User: The target is a PqqD family protein from Bacilli, possibly just one domain of it. Where does my 64-residue minibinder sit on it?
Target: MVRKVKRELKIINQDDGAMVLDKSRGIYFQVNAAGVIMLEGLSRGMTMDELVKKLENTFSIDYAQAKTDVNEFIDLLKEMELA
Starting binder: MSARERALAKLREILRRLREKYGDIRVEEDEENLRARVYTSDGLIIDVGVTERGSVLIRIRPRR

The predicted pose of the binder on its target:
Amino acid sequence: MVRKVKRELKIINQDDGAMVLDKSRGIYFQVNAAGVIMLEGLSRGMTMDELVKKLENTFSIDYAQAKTDVNEFIDLLKEMELA
Amino acid sequence: MSARERALAKLREILRRLREKYGDIRVEEDEENLRARVYTSDGLIIDVGVTERGSVLIRIRPRR
Repeated sequence: MVRKVKRELKIINQDDGAMVLDKSRGIYFQVNAAGVIMLEGLSRGMTMDELVKKLENTFSIDYAQAKTDVNEFIDLLKEMELA
Repeated sequence: MSARERALAKLREILRRLREKYGDIRVEEDEENLRARVYTSDGLIIDVGVTERGSVLIRIRPRR
């Protein structure tokens, strides 16, 4: 089961990614373009399959690579306590 | 260049930019896991994470 991304995130898009504010803790995050796509998708409640498909289409990569990207990013979110 | 080599280059570039921005910093690197922790002189802890596929997440918080 994919962990729920906090709903109090304010995402502020920038040239090469986004600034992310976790209002509940007053902590800032920065993500790059790939990260902002995945974080926005997770915050909207996309399933794992939906997110993988979105990466496939956005970056023109195959399913296995997209799934790896998503899993690695979700692990990183958990490590940094954002999900 | 391999995906891992590209990810390491991203990590090192991020650290270089943090040194430029914050000046005198203390850096604890874990290159095996593509991670670093940065302590700034003005009391921030900055955690840097890069995935092998090139996604980046940086967390900026006070020491407390």

Expert: The binder's fourth strand pairs with the target strand running from Ile27 to Asn32. Beside it, target Phe29, Phe73, Leu76, Leu77 and Met80 form a hydrophobic patch bordered by acidic Asp69, Glu72, Glu79 and Glu81. All structures and binding changes here come from computation, not laboratory measurement.

User: Call the best design so far the template. Is mutating the binder with E52K and R53Y likely to hurt the interaction?

Expert: No, it is predicted to help greatly, and this mutant becomes the template. Lys52 removes a like charge near target Glu72. Tyr53 gives up arginine's salt bridge to target Asp69 but extends its packing to Gln65, while binder Thr51 and Ser55 gain hydrogen bonds to that aspartate. Either mutation could be responsible.

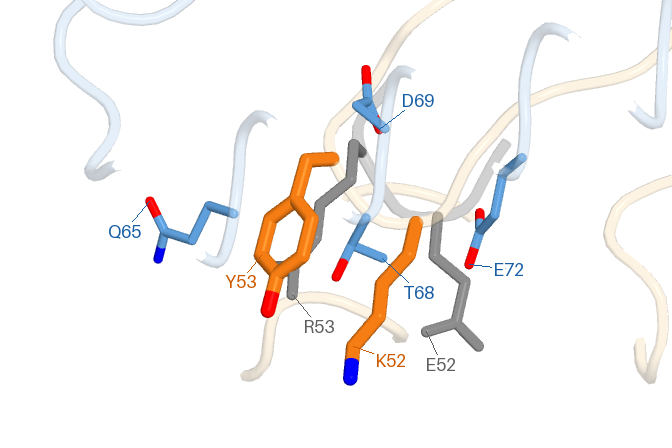
E52K and R53Y by target Gln65, Thr68, Asp69 and Glu72, with old side chains gray, new ones orange and the target blue. Throughout, dashed lines are the polar contacts of just the one model drawn; some don't hold up in repeat predictions, and the text doesn't count them.

User: What is the expected affinity change for V56A with I58E?

Expert: None to speak of is predicted, so the template stays. Both positions keep their backbone hydrogen bonds, to target Asn32 and Gln30 respectively. Strand pairing uses the main chain, which may explain the tolerance.

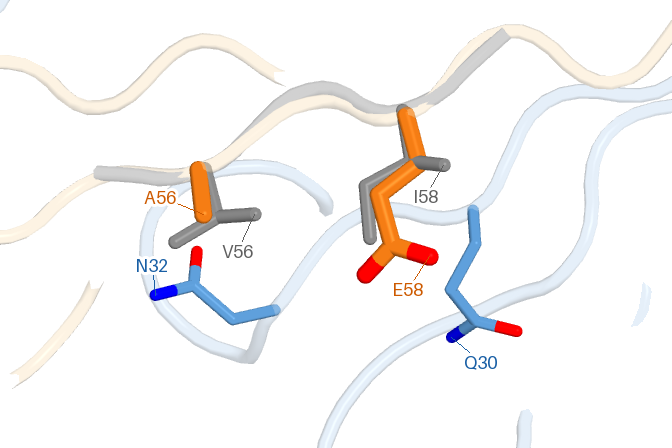
V56A and I58E by target Gln30 and Asn32.

User: Is the K52R, R59K mutant a better binder than the template?

Expert: No, they are predicted to be on par, and neither mutation is kept. Both preserve positive charge. Arg52 adds a salt bridge to target Glu72 and Lys59 one to Glu81, with no evident payoff.

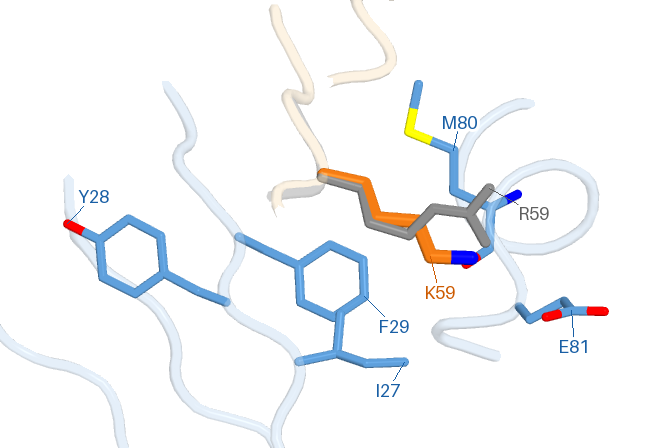
R59K by target Ile27, Phe29, Met80 and Glu81.

User: What would you anticipate from K10E, K52E, Y53L and S55T?

Expert: Essentially no change in predicted binding, so the template stands. Glu10 makes no lasting contact. Leu53 loses touch with target Thr68, while Thr55 keeps a hydrogen bond to Asp69 and nestles against Ala34, Met38 and Phe73, perhaps compensating. Glutamate's return suggests binder position 52 need not be positive.

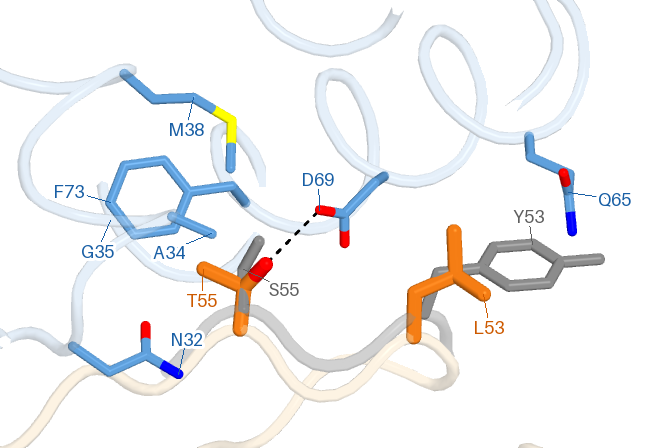
S55T and Y53L by target Ala34, Met38, Gln65, Asp69 and Phe73.

User: Is complex formation favoured or disfavoured by D47M with V48E?

Expert: Strongly disfavoured in the prediction, with no reliable placement of the binder. In the template, Asp47 rests on target Met80 and Val48 grazes it. Glutamate at 48 might unsettle the binder's third strand.

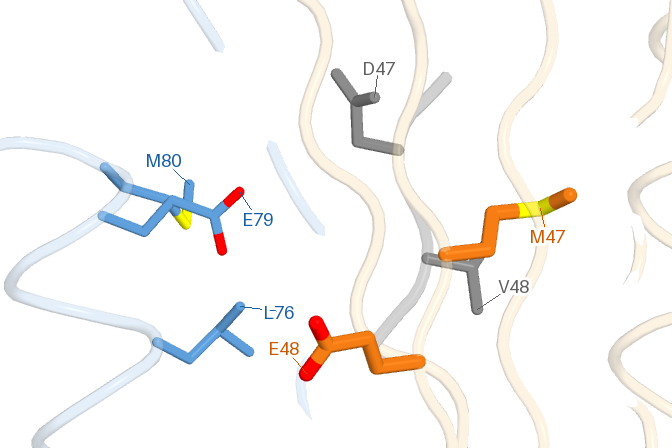
D47M and V48E by target Leu76, Glu79 and Met80.

User: Would A9E, G49I, Y53R and L57M hurt the interaction?

Expert: Yes, badly, by prediction, and the docking becomes uncertain. Binder Leu57 normally fits against target Phe29, Leu76, Leu77 and Met80, with Gly49 close by. A different shape at either position could spoil that fit.

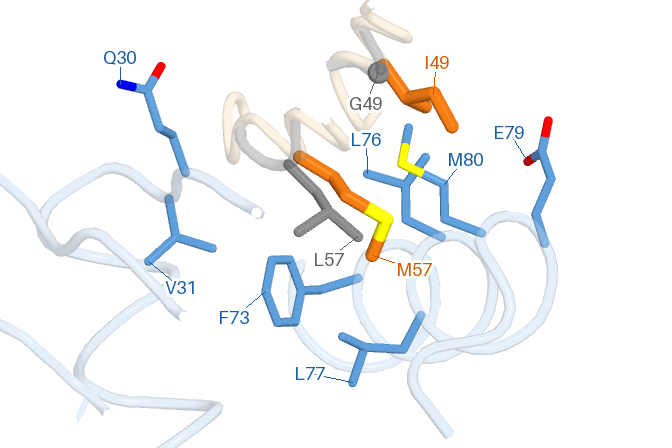
G49I and L57M, overlaid on the template's pose, by target Phe73, Leu76 and Met80.

User: How should affinity change with R35F, Y53F, S55G and I58L?

Expert: A large decrease is expected, without a dependable model of the complex. Phe35 cannot form arginine's salt bridge to target Glu79, and Gly55 lacks the hydroxyl that bonds to target Asp69. Both losses may contribute.

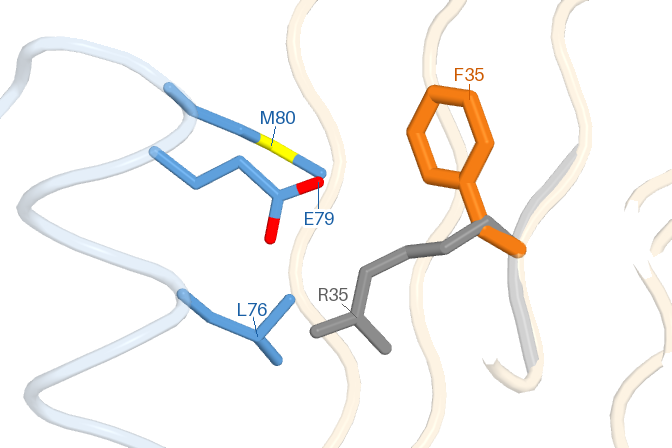
R35F, overlaid on the template's pose, by target Leu76, Glu79 and Met80.

User: Does the V50H, Y53Q mutant beat the template?

Expert: No, it is predicted to be a far poorer binder, of uncertain position. Gln53 removes the ring lying along target Gln65, Thr68 and Asp69. Binder Val50 only brushes target Leu76, so histidine there might instead disturb the fold.

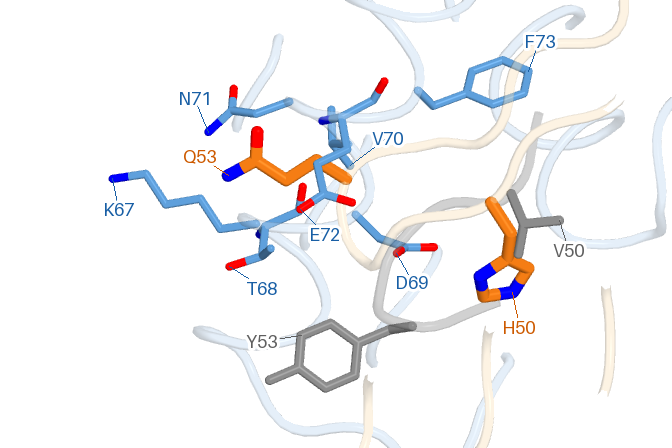
V50H and Y53Q, overlaid on the template's pose, by target Thr68, Asp69 and Glu72.

User: What would G49F, Y53L, V56L and L57V do to binding?

Expert: A steep decline is predicted, with no convincing complex. Leu53 was tolerated earlier, so suspicion falls on the others. Val57 reaches less far toward the target's hydrophobic patch, and Phe49 may crowd the area near target Leu76 and Met80.

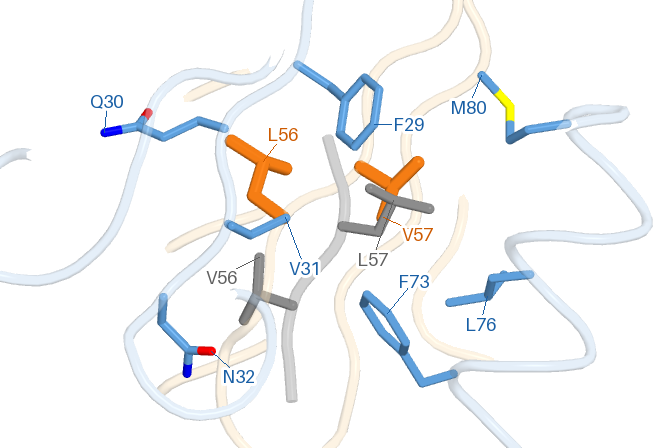
V56L and L57V by target Phe29, Asn32, Leu76 and Met80.

User: Do V48L, V50T, L57M and I60Q favour complex formation?

Expert: They are predicted to disfavour it heavily, leaving the arrangement unresolved. Leu57 is replaced again, and polar glutamine displaces binder Ile60, which lies against target Tyr28 and Gln30. Weaker hydrophobic packing is a plausible cause.

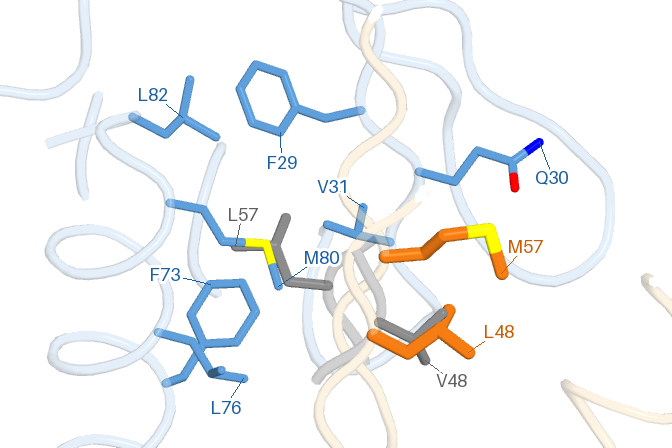
V48L and L57M, overlaid on the template's pose, by target Phe29, Leu76 and Met80.

User: Are T51S, Y53R, L57Y and I60R likely to harm binding?

Expert: Yes, severely, according to the prediction, and no trustworthy pose emerges. Ser51 lacks a methyl group where threonine meets target Glu72 and Phe73, and Tyr57 may be too large for the patch. The changes at 53 and 60 also replace residues that pack against the target.

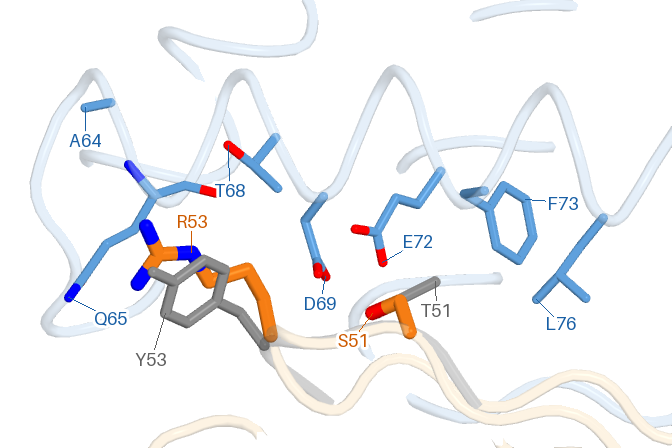
T51S and Y53R, overlaid on the template's pose, by target Asp69, Glu72 and Phe73.

User: What affinity change is expected from V48I, K52A, V56H and L57Y?

Expert: A large predicted decrease, with the binder's placement in doubt. Rings replace binder Val56, beside target Asn32, and binder Leu57, in the patch. Their bulk could hinder strand pairing.

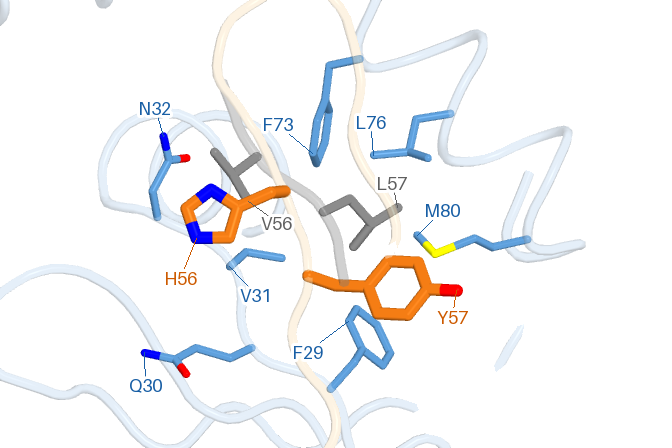
V56H and L57Y by target Phe29, Asn32, Leu76 and Met80.

User: Is the D47T, V48L, Y53F, I60E mutant better than the template?

Expert: No, it is predicted to be much poorer, though it still docks. Phe53 keeps tyrosine's packing but loses the backbone hydrogen bond with target Asp69. Glu60 trades packing on target Tyr28 and Gln30 for a hydrogen bond to Gln30. Binder Arg61 also leaves target Ile27, and binder Arg59 nears target Arg25, suggesting a less favourable fit at that end.

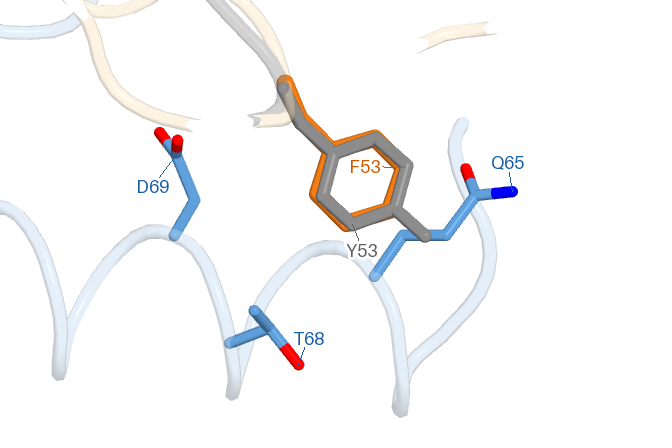
Y53F by target Gln65, Thr68 and Asp69.

User: What outcome would you anticipate for R35K with V48M?

Expert: A sharp decline in predicted binding, with no settled pose. Lysine keeps the charge but may not reproduce arginine's contacts with target Leu76 and Glu79. Alternatively, unbranched Met48 may support the binder's strand less well.

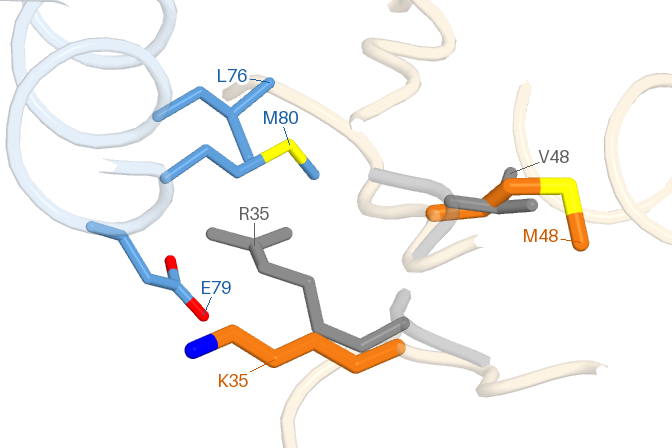
R35K and V48M, overlaid on the template's pose, by target Leu76, Glu79 and Met80.

User: Is complex formation favoured or disfavoured by R4K, R12K, L18D and V48I?

Expert: Favoured, by prediction, and this mutant becomes the template. The first three lie in the binder's helix without lasting target contacts, and Ile48 merely grazes target Met80, as valine did. The contacts do not explain the gain.

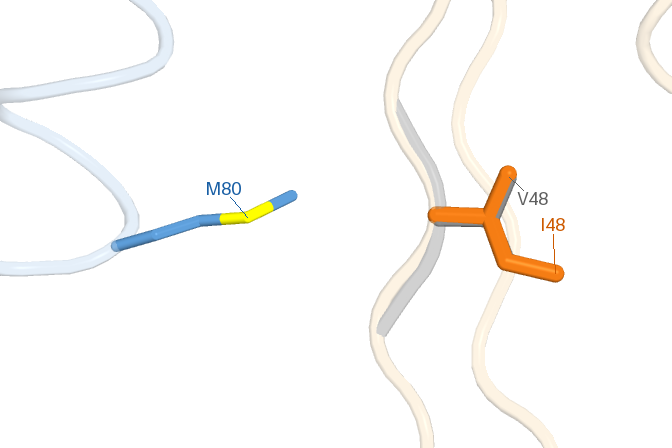
V48I by target Met80.

User: Will S55K and R59Y hurt the interaction?

Expert: Yes, the predicted damage is large, and the docking is unreliable. Lys55 puts a long chain where a small hydroxyl bonds to target Asp69. Tyr59 cannot make the salt bridge that this template's Arg59 forms with target Glu81.

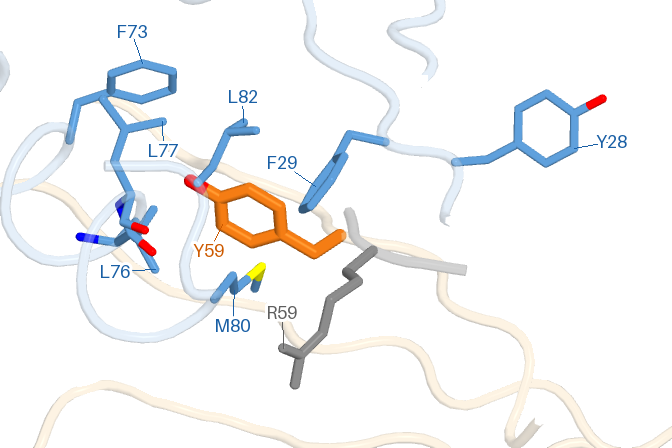
R59Y, overlaid on the template's pose, by target Tyr28, Phe29 and Met80.

User: What is the expected affinity change for R35L, V56F, L57S and R59E?

Expert: A major decrease is predicted, without a credible complex. The salt bridges to target Glu79 and Glu81 both become impossible, Glu59 may repel the latter, and small, polar Ser57 would leave the patch poorly covered.

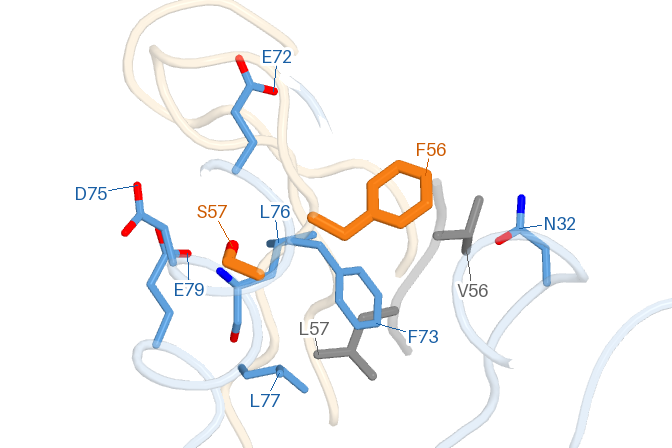
V56F and L57S, overlaid on the template's pose, by target Asn32, Phe73 and Leu76.

User: Does Y53F with V56G make a better binder?

Expert: No, a far poorer one in the prediction, with no clear pose. Gly56 may loosen the strand beside target Asn32. Every Phe53 mutant so far fares badly, yet leucine was tolerated, so tyrosine's hydroxyl is not clearly the explanation.

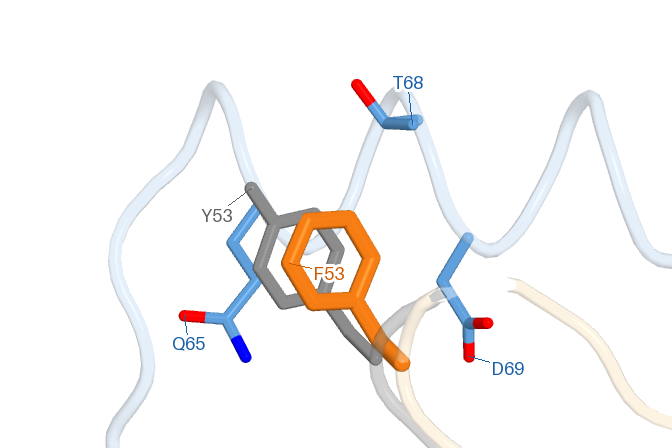
Y53F by target Gln65, Thr68 and Asp69.

User: What would you anticipate from R35F, K52R, I58L and R59Y?

Expert: A large decline in predicted binding, again without a reliable arrangement. Positions 52 and 58 accepted changes before, so the likelier cause is losing both arginines that pair with target Glu79 and Glu81.

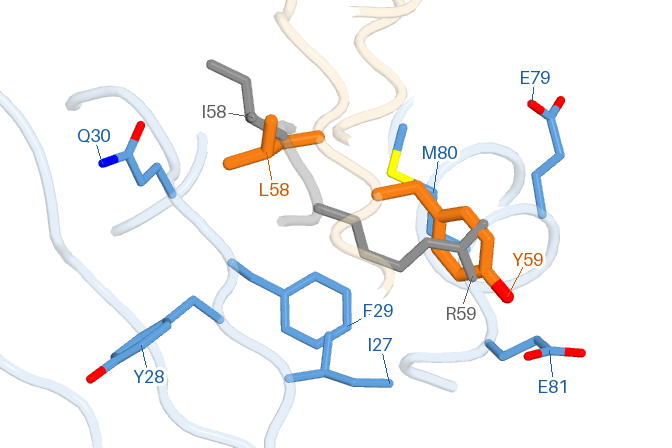
I58L and R59Y, overlaid on the template's pose, by target Phe29, Gln30, Met80 and Glu81.

User: Which design is best overall?

Expert: The template carrying E52K and R53Y plus R4K, R12K, L18D and V48I. It is predicted to bind far better than the starting design, with a confidently modelled interface.
Final binder: MSAKERALAKLKEILRRDREKYGDIRVEEDEENLRARVYTSDGLIIDIGVTKYGSVLIRIRPRR

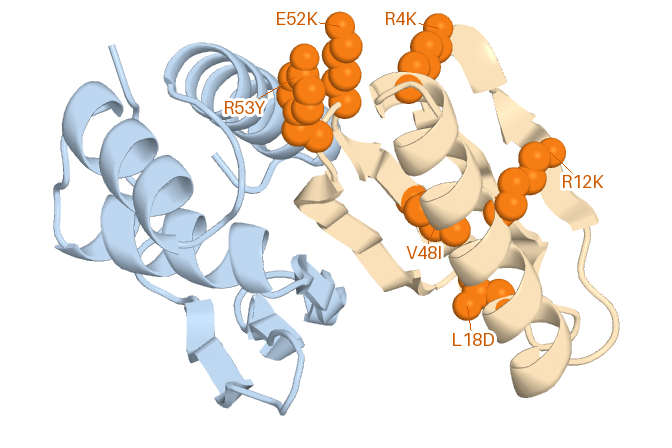
The final complex, with the target pale blue, the binder pale orange and mutated side chains as orange spheres.

User: What does this target want from a binder?

Expert: The predictions favour a strand pairing with target Tyr28, Gln30 and Asn32, with binder Leu57 in the hydrophobic patch and Ile60 alongside. They favour Arg35 facing target Glu79, and arginine or lysine at binder position 59 facing Glu81. Near target Asp69, they favour small hydroxyl residues at binder positions 51 and 55, and tyrosine at 53, with leucine tolerated. Binder positions 52 and 58 are more forgiving.

They argue against replacing Leu57, losing either positive charge at 35 or 59, adding bulk at 49, using glycine or large residues at 55 or 56, or making 60 polar. Because mutations always come in groups here, each individual preference remains an inference.